# A minibinder against a glyoxalase-related protein from Saccharospirillum

The target was the glyoxalase-related protein domain-containing protein from Saccharospirillum, possibly a single domain of it.

Target sequence: MNEPLPTLAENKAQAKRLRQLMAEQGVAVSHSQSLELIAHNYGYRDWNTLSAQLNKQQSPVVAGSTVTGCYSGQTFRASVRSVQPERLGFWRVQLQLEQAMDVVTSSRFSSIRRRLTATINHQGVTEQTRGNGEPVLRLHPPAHH

Starting binder: SIFRRAMAKFMSAFQQFDRARRQARRQGRGVDDEVTAAFKEFKRAFKEFIREIRRMEKKKKKQ

The predicted pose of the binder on its target:
């Protein structure tokens, strides 16, 4: 069973606490030196290398944020209710839709939902695909931030 | 190498202390035997790690 690495934010916070503890014991280190210690502890050559890896494993969304995307060819806007790691590189998300969506693509039947649950990768797409090969769910990237 | 082993020991001890202290605070507990023992090990490993850093600095200047 693979455990995920701590997030980028968690590693930065741990580096700050390490620096503070070392200062309390009479040894001052720079912020960058504390980050390098964190990277070496995980077997990485330097902080830039570890942080690049952490960016690849970071969840594409955060609980409480608003996202847009496509589900079975229909665009949507939703708030993220929860994000849970499921396995390395994959997250189970629960989305609260702003507007209810008919998730059945049949003219004779309908199933109206205001919540979607899906497992997505770091790019915000599901492994499950439609009959045309496109992902069942795809989150759009955030605007230019 | 001796330096890498000292660094690994130090970082392991730091993480054990950091985890124990944060867990105790989250649970409303004060400093207990676990936190105290982890802090003692942290200080021991830290002194060894600093000793190795200073040895490497002497070796680097000599080269």
């Amino acid at each position: 069973m693979n455990e995920p690495l701590p997030t980028l934010a968690e590693n930065k916070a741990q580096a700050k606490r390490l620096r503070q503890l070392m200062a309390e014991q009479g040894v001052a280190v720079s912020h960058s030196q504390s980050l390098e210690l964190i990277a070496h502890n995980y077997g990485y050559r330097d902080w830039n290398t570890l942080s690049a890896q952490l960016n690849k494993q970071q969840s594409p969304v955060v609980a409480g944020s608003t996202v847009t995307g496509c589900y079975s060819g229909q665009t949507f806007r939703a708030s993220v209710r929860s994000v849970q790691p499921e396995r390395l590189g994959f997250w189970r998300v629960q989305l609260q839709l702003e507007q209810a969506m008919d998730v059945v693509t049949s003219s004779r039947f309908s199933s109206i939902r205001r919540r979607l649950t899906a497992t997505i990768n770091h790019q915000g797409v599901t492994e499950q695909t439609r009959g045309n090969g496109e992902p069942v769910l795809r989150l759009h990237p955030p605007a230019h931030h | 190498s001796i330096f890498r082993r000292a660094m690994a020991k130090f970082m392991s001890a730091f993480q054990q202390f950091d985890r124990a202290r944060r867990q105790a605070r989250r649970q409303g507990r004060g400093v207990d035997d676990e936190v105290t023992a982890a802090f003692k090990e942290f200080k021991r490993a830290f002194k060894e790690f600093i000793r190795e850093i200073r040895r490497m600095e002497k070796k680097k200047k000599k080269q």

All structures and binding effects described here were inferred by computation, and none was observed experimentally.

## The two binder helices

The first step, F46V, made the binder far less sticky toward the target in the prediction. On the binder's second helix, F46 had rested against target M22, Q25 and V27. With valine there, no reliable bound arrangement emerged. Valine is short, branches at the beta carbon and sits poorly in helices, so it may have both fallen short of the target and unsettled the helix. The starting design remained the running best.

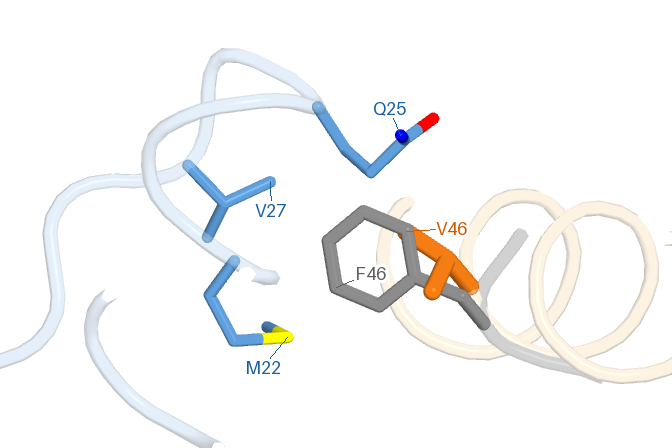
Binder substitution F46V beside target M22, Q25 and V27, with the old side chain gray, the new one orange and target residues blue, as in all the close-ups. Throughout, dashed lines are the polar contacts of just the one model drawn; the text counts only contacts that most of the models share.

Q15M improved the predicted affinity. Q15, on the binder's first helix, had made hydrogen bonds to target Q14 and N41. Methionine gave these up and lay against target Q14, while binder F14 lost its own contact with that residue. Exposed hydrogen bonds often earn little because water offers the same bonds, and a long, flexible nonpolar chain may have gained more by covering the surface. Q15M was carried forward into the running best.

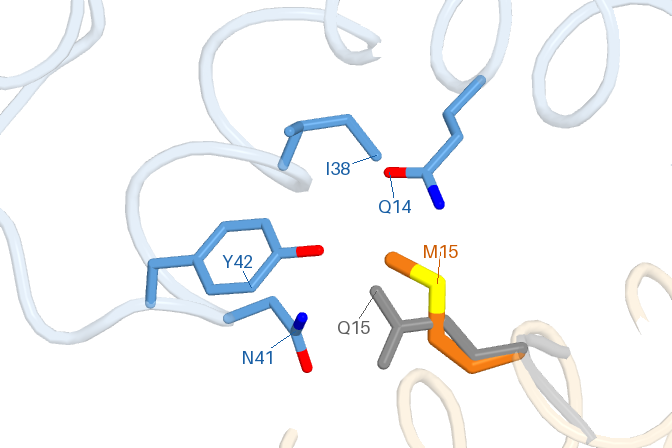
Binder substitution Q15M with target Q14, I38, N41 and Y42.

For the D18A variant, the interface was predicted to bind far worse. D18, on the first helix, had leaned against target R17 and formed a salt bridge with it, and the alanine variant could not be placed on the target with confidence. Alanine suits a helix well, so the missing carboxylate was the likelier cause. The binder was rich in arginine and lysine, and this negative charge may have been what let it approach an arginine on the target.

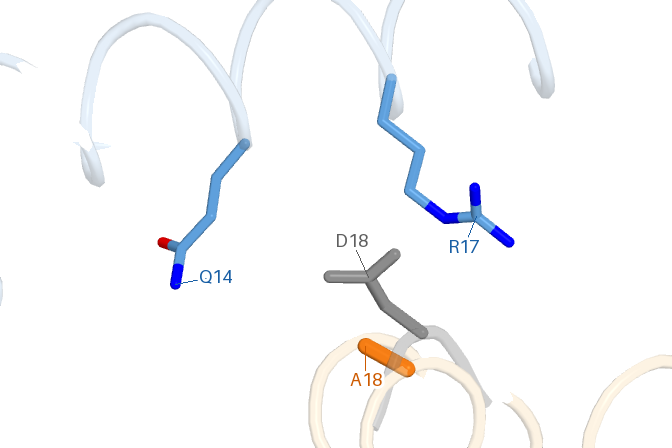
Binder substitution D18A with target Q14 and R17.

M11I appeared strongly detrimental to modelled binding. M11 reached from the first helix in among target L18, L37, I38 and N41, whereas the isoleucine variant had no dependable position on the target. Both residues are hydrophobic, which pointed to shape. Methionine is unbranched and can bend between neighbours, while isoleucine is shorter and carries its bulk next to the backbone.

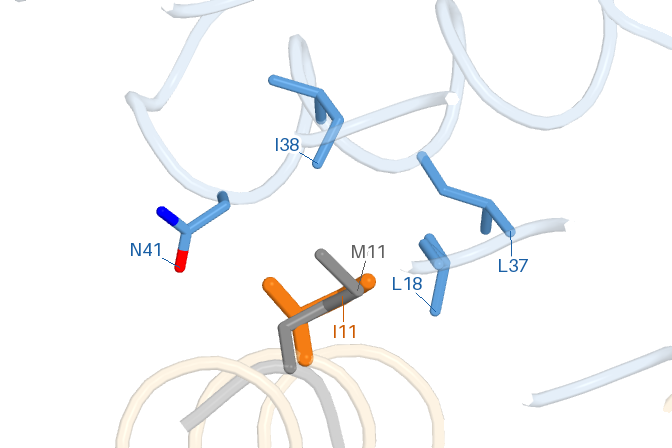
Binder substitution M11I with target L18, L37, I38 and N41.

Next came F42I, which greatly diminished predicted binding. F42, on the second helix, had lain against target L21, and without it the complex became too uncertain to read. An aromatic ring offers a leucine a broad nonpolar face that isoleucine cannot match. The ring may also have helped brace the binder's helices against each other, although the target contacts could not establish that.

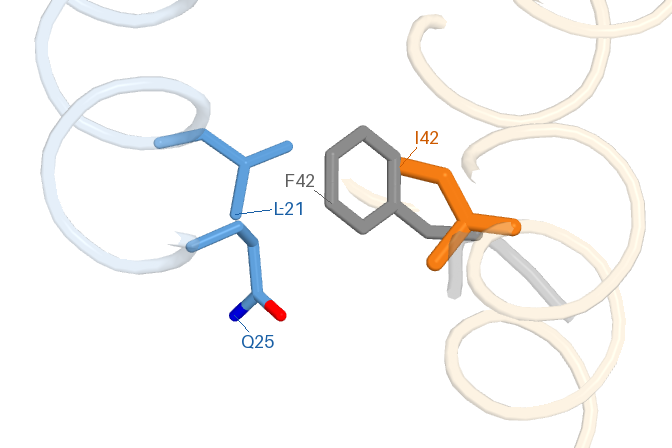
Binder substitution F42I with target L21 and Q25.

## Along the second helix

K60R left the binder about as sticky as the running best in the model. The position lay in the basic stretch at the end of the second helix, and neither lysine nor arginine kept any lasting contact with the target. Exchanging one positive side chain for another away from the interface would be expected to matter little, and K60 was retained.

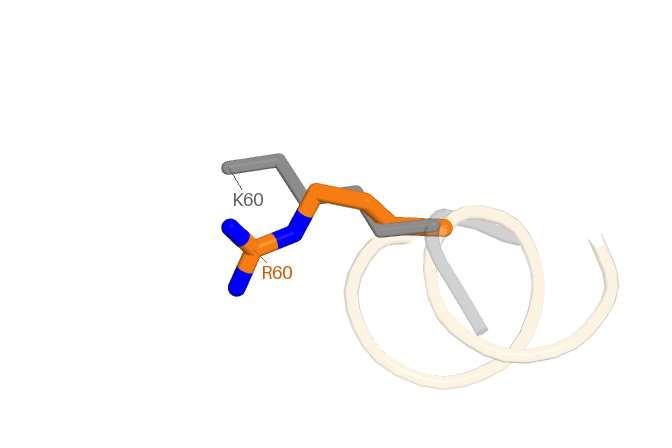
Binder substitution K60R, with no target residue near enough to be drawn.

F46L raised the computed affinity. Leucine kept the contacts that phenylalanine had made with target Q25 and V27 but no longer reached target M22. Over on the first helix, binder M15 gained a contact with target Y42, so the smaller side chain may have let the whole binder settle a little differently. Read alongside F46V, this suggested that position 46 could do without a ring but needed more reach, or a better helix former, than valine. The running best now carried Q15M/F46L.

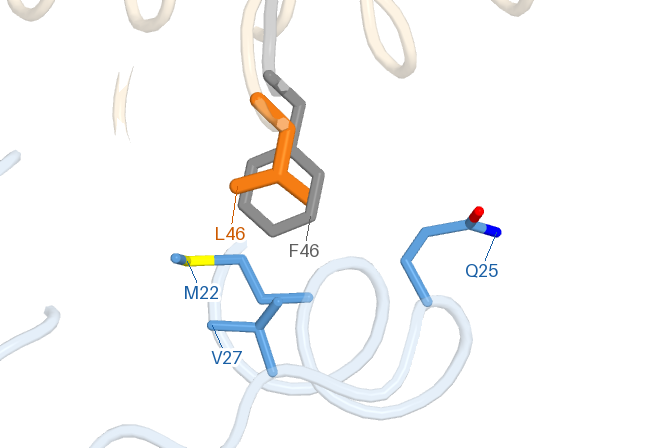
Binder substitution F46L with target M22, Q25 and V27.

With F42H, the modelled interface bound far worse. The binder adopted a different pose, in which H42 touched and hydrogen-bonded to target H40, whereas F42 had covered target L21. That new bond belonged to a much poorer arrangement and was no sign of progress. Isoleucine had kept the hydrophobicity and histidine had kept a ring, and both had lost heavily, so the position probably needed a side chain that was both large and nonpolar.

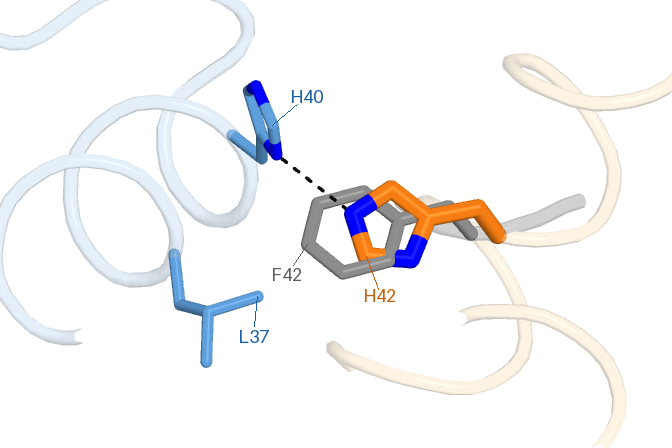
Binder substitution F42H with target L37 and H40, the old binder laid onto the new pose.

## Around target R17, L21 and Q25

R22Q appeared inconsequential for predicted binding. Binder R22, on the first helix, lay against target R17, bringing two positive charges close together. Glutamine removed that pairing and kept the contact, yet brought no clear gain. The repulsion may have been mild to begin with, softened by solvent and by nearby binder D18. The running best kept R22.

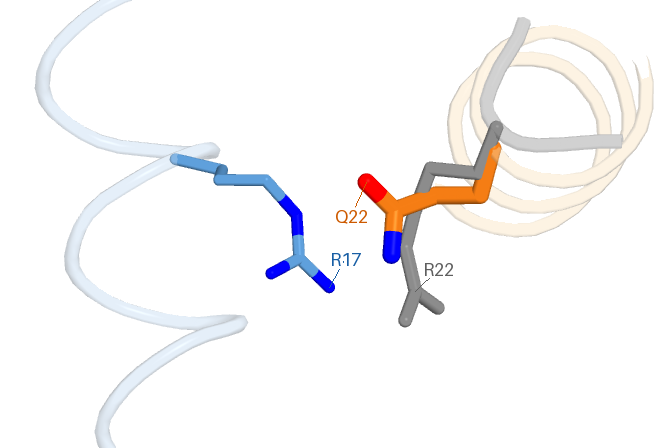
Binder substitution R22Q with target R17.

The following step examined R21K, and computed binding was essentially unaffected. Binder R21, also on the first helix, had only grazed target L21, and lysine made no persistent contact at all. The charge was preserved and the lost contact had been marginal, as one would expect of a position at the rim. The substitution was not adopted.

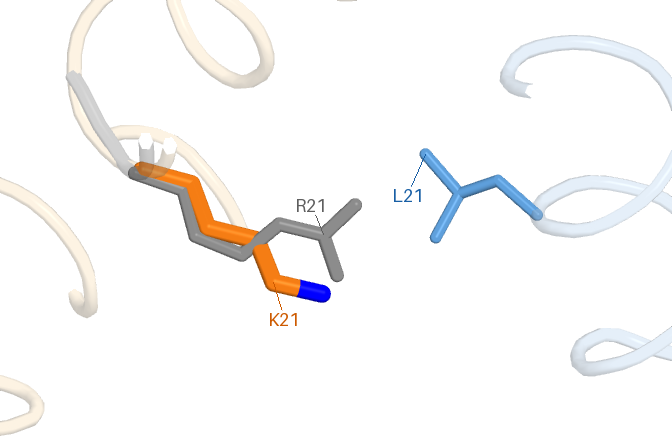
Binder substitution R21K with target L21.

K43M was predicted to render the binder far less sticky. Lysine and methionine both lay against target Q25 from the second helix, and the only contact lost was a distant one, between binder M15 and target Y42. That hardly explained so large a drop. The lysine's charge may have mattered to the binder's own helix or to its seating on the target, but this remained a conjecture.

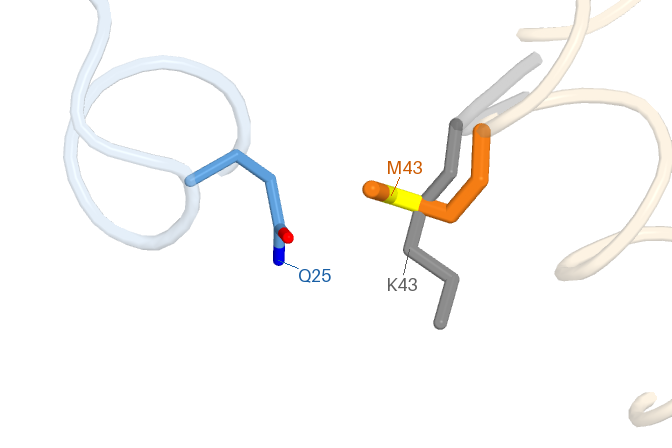
Binder substitution K43M with target Q25.

F17I weakened the modelled affinity. F17, on the first helix, had sat firmly against target L21, which isoleucine only brushed. Contacts also shifted along the helix. Binder F10 traded target L18 for L37, binder F14 picked up target Q14, and binder D18 formed a hydrogen bond to that same glutamine. Meanwhile binder M15 left target Y42, and binder R22 left target R17. The shorter side chain seemed to let the helix slip into a less favorable fit, which the new contacts did not make up for.

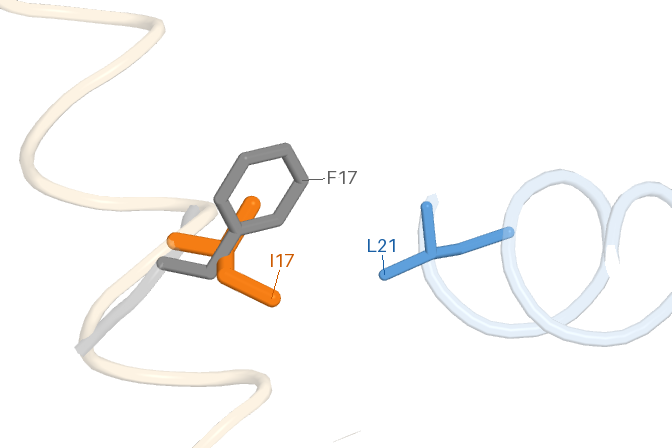
Binder substitution F17I with target L21.

For the F14Y variant, the prediction was of a far poorer interface. In the middle of the first helix, tyrosine kept the contacts of phenylalanine with target R17, L18 and L21 and added hydrogen bonds to the backbone of target Q14 and L18. Binder R22 lost touch with target R17. On contacts alone this could have passed for an improvement. However, those backbone groups belong to a target helix and were presumably already paired, so the hydroxyl may have been crowded and stripped of water for little return.

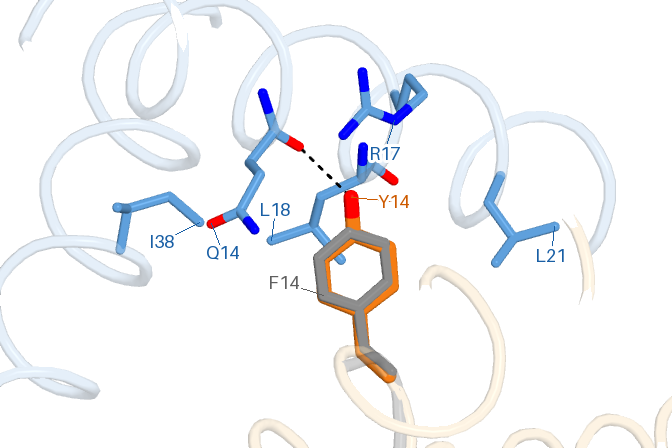
Binder substitution F14Y with target Q14, R17, L18, L21 and I38.

## The first helix from R4 to M15

R4E appeared to make no real difference to modelled binding. Near the start of the first helix, neither arginine nor glutamate engaged the target in any sustained way. Even a charge reversal was tolerated here, which suggested that the penalty for D18A reflected a local charge pairing more than the binder's net charge. The running best was unchanged.

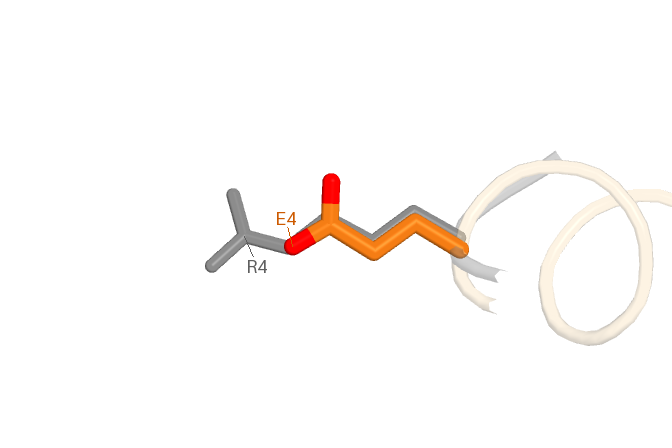
Binder substitution R4E, with no target residue within drawing range.

F10Y was tried next, and it sharply diminished predicted binding. Binder F10 had nestled against target L18 and M22, and the tyrosine variant yielded no trustworthy complex. Leucine and methionine side chains offer a hydroxyl almost nothing to bond with, so the extra group was probably a liability in a tight, nonpolar spot. As at binder position 14, a single added oxygen carried a large cost.

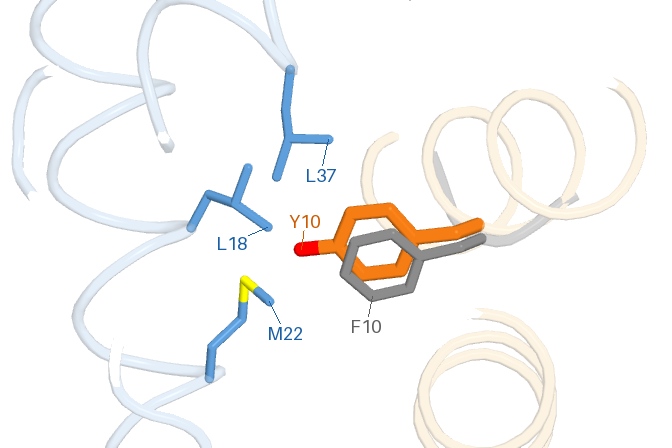
Binder substitution F10Y with target L18, M22 and L37, the variant laid onto the earlier design's pose.

M11Q left the binder much less sticky in the calculation. No convincing pose remained to replace the one in which M11 sat among target L18, L37, I38 and N41. Glutamine has roughly the length and flexibility of methionine, but its amide would have faced mostly hydrophobic neighbours. Taken with M11I, this implied that the site wanted both a slender shape and a nonpolar tip.

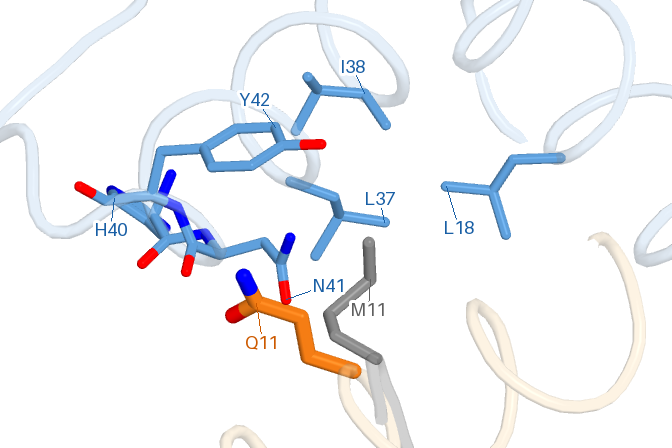
Binder substitution M11Q with target L18, L37, I38, H40, N41 and Y42, the variant laid onto the earlier design's pose.

M7H greatly lowered the expected affinity. Histidine still touched target L37 and H40, just as methionine had, but binder M15 lost target N41 and binder L46 lost target V27. A stiff, polar ring was probably a poorer partner for the leucine than a pliable methionine. The losses on both helices hinted that it had also nudged the entire binder out of place.

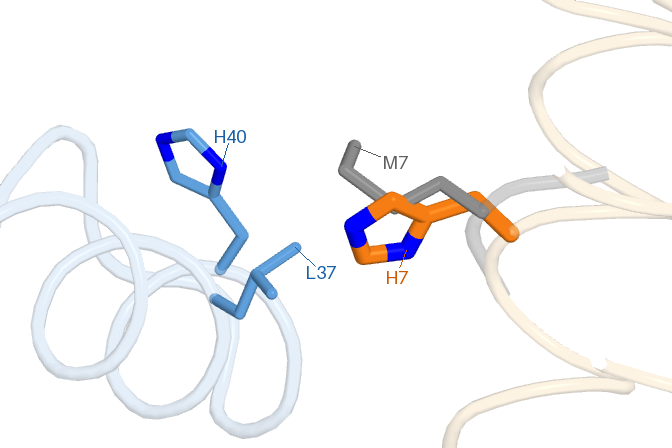
Binder substitution M7H with target L37 and H40.

The M15S variant was modelled as binding worse than the running best. By this stage binder M15 spanned target Q14, N41 and Y42. Serine only skimmed the glutamine and asparagine and did not reach the tyrosine, and a regained contact between binder F14 and target Q14 did not compensate. Methionine had now outperformed both a long polar residue and a short one, consistent with a site that rewarded nonpolar coverage.

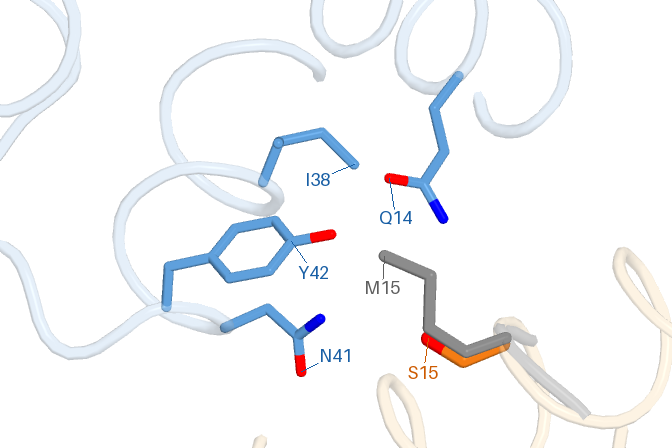
Binder substitution M15S with target Q14, I38, N41 and Y42.

S12N appeared neutral for predicted binding. Binder S12 had made only glancing contact with target N41, and asparagine held no consistent contact. Binder F14 gained target Q14, while binder D18 no longer pressed against the side of target R17. These small rearrangements had no clear net effect, as suited a polar exchange at the edge of the interface, and S12 stayed.

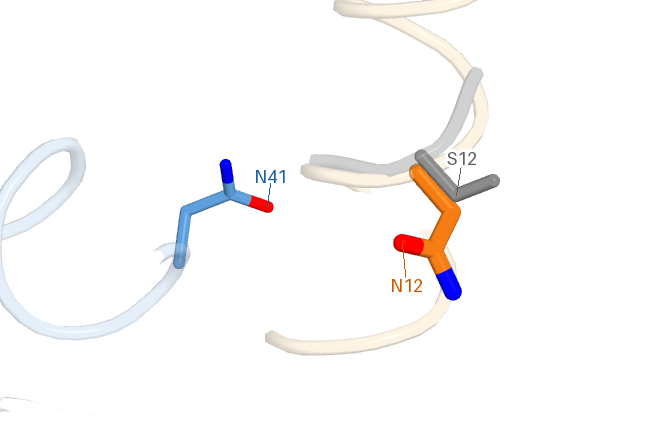
Binder substitution S12N with target N41.

## The complex as a whole

The best design overall was Q15M/F46L. It was predicted to bind far better than the starting design, and its interface was modelled with confidence.

Final binder: SIFRRAMAKFMSAFMQFDRARRQARRQGRGVDDEVTAAFKEFKRALKEFIREIRRMEKKKKKQ

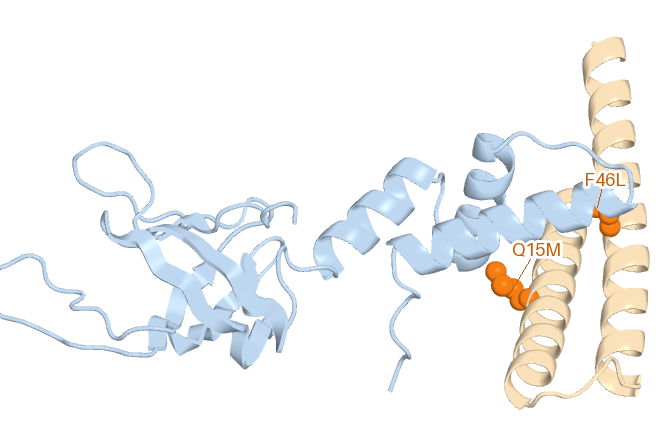
The whole final complex, with the target pale blue, the binder pale orange and the side chains that differ from the start, M15 and L46, as orange spheres.

## What this target wants from a binder

The predictions favored close nonpolar packing over a largely helical patch formed by target L18, L21, M22, L37 and I38, extending to V27 in a loop. At its center, they favored phenylalanine at binder positions 10 and 14 and a slender methionine at 11, with another methionine at 7 against target L37 and H40. Target L21 was best served by the broad rings of binder F17 and F42. Binder F49 and I50 also lay against target L37 and V27, respectively, but were never varied.

Toward the edges, the models preferred methionine at binder position 15, across target Q14, N41 and Y42, and leucine at 46, against target Q25 and V27. They also favored keeping binder D18 for its salt bridge with target R17 and, for less clear reasons, binder K43 beside target Q25. Binder positions 4, 12, 21, 22 and 60 each tolerated the one polar or charged replacement tried.

The predictions argued against beta-branched replacements at binder positions 11, 17, 42 and 46, and against hydroxyls, amides or histidines in the hydrophobic center. Additional hydrogen bonds were a poor guide on this surface, where the models consistently preferred a well-fitted nonpolar side chain at the core positions.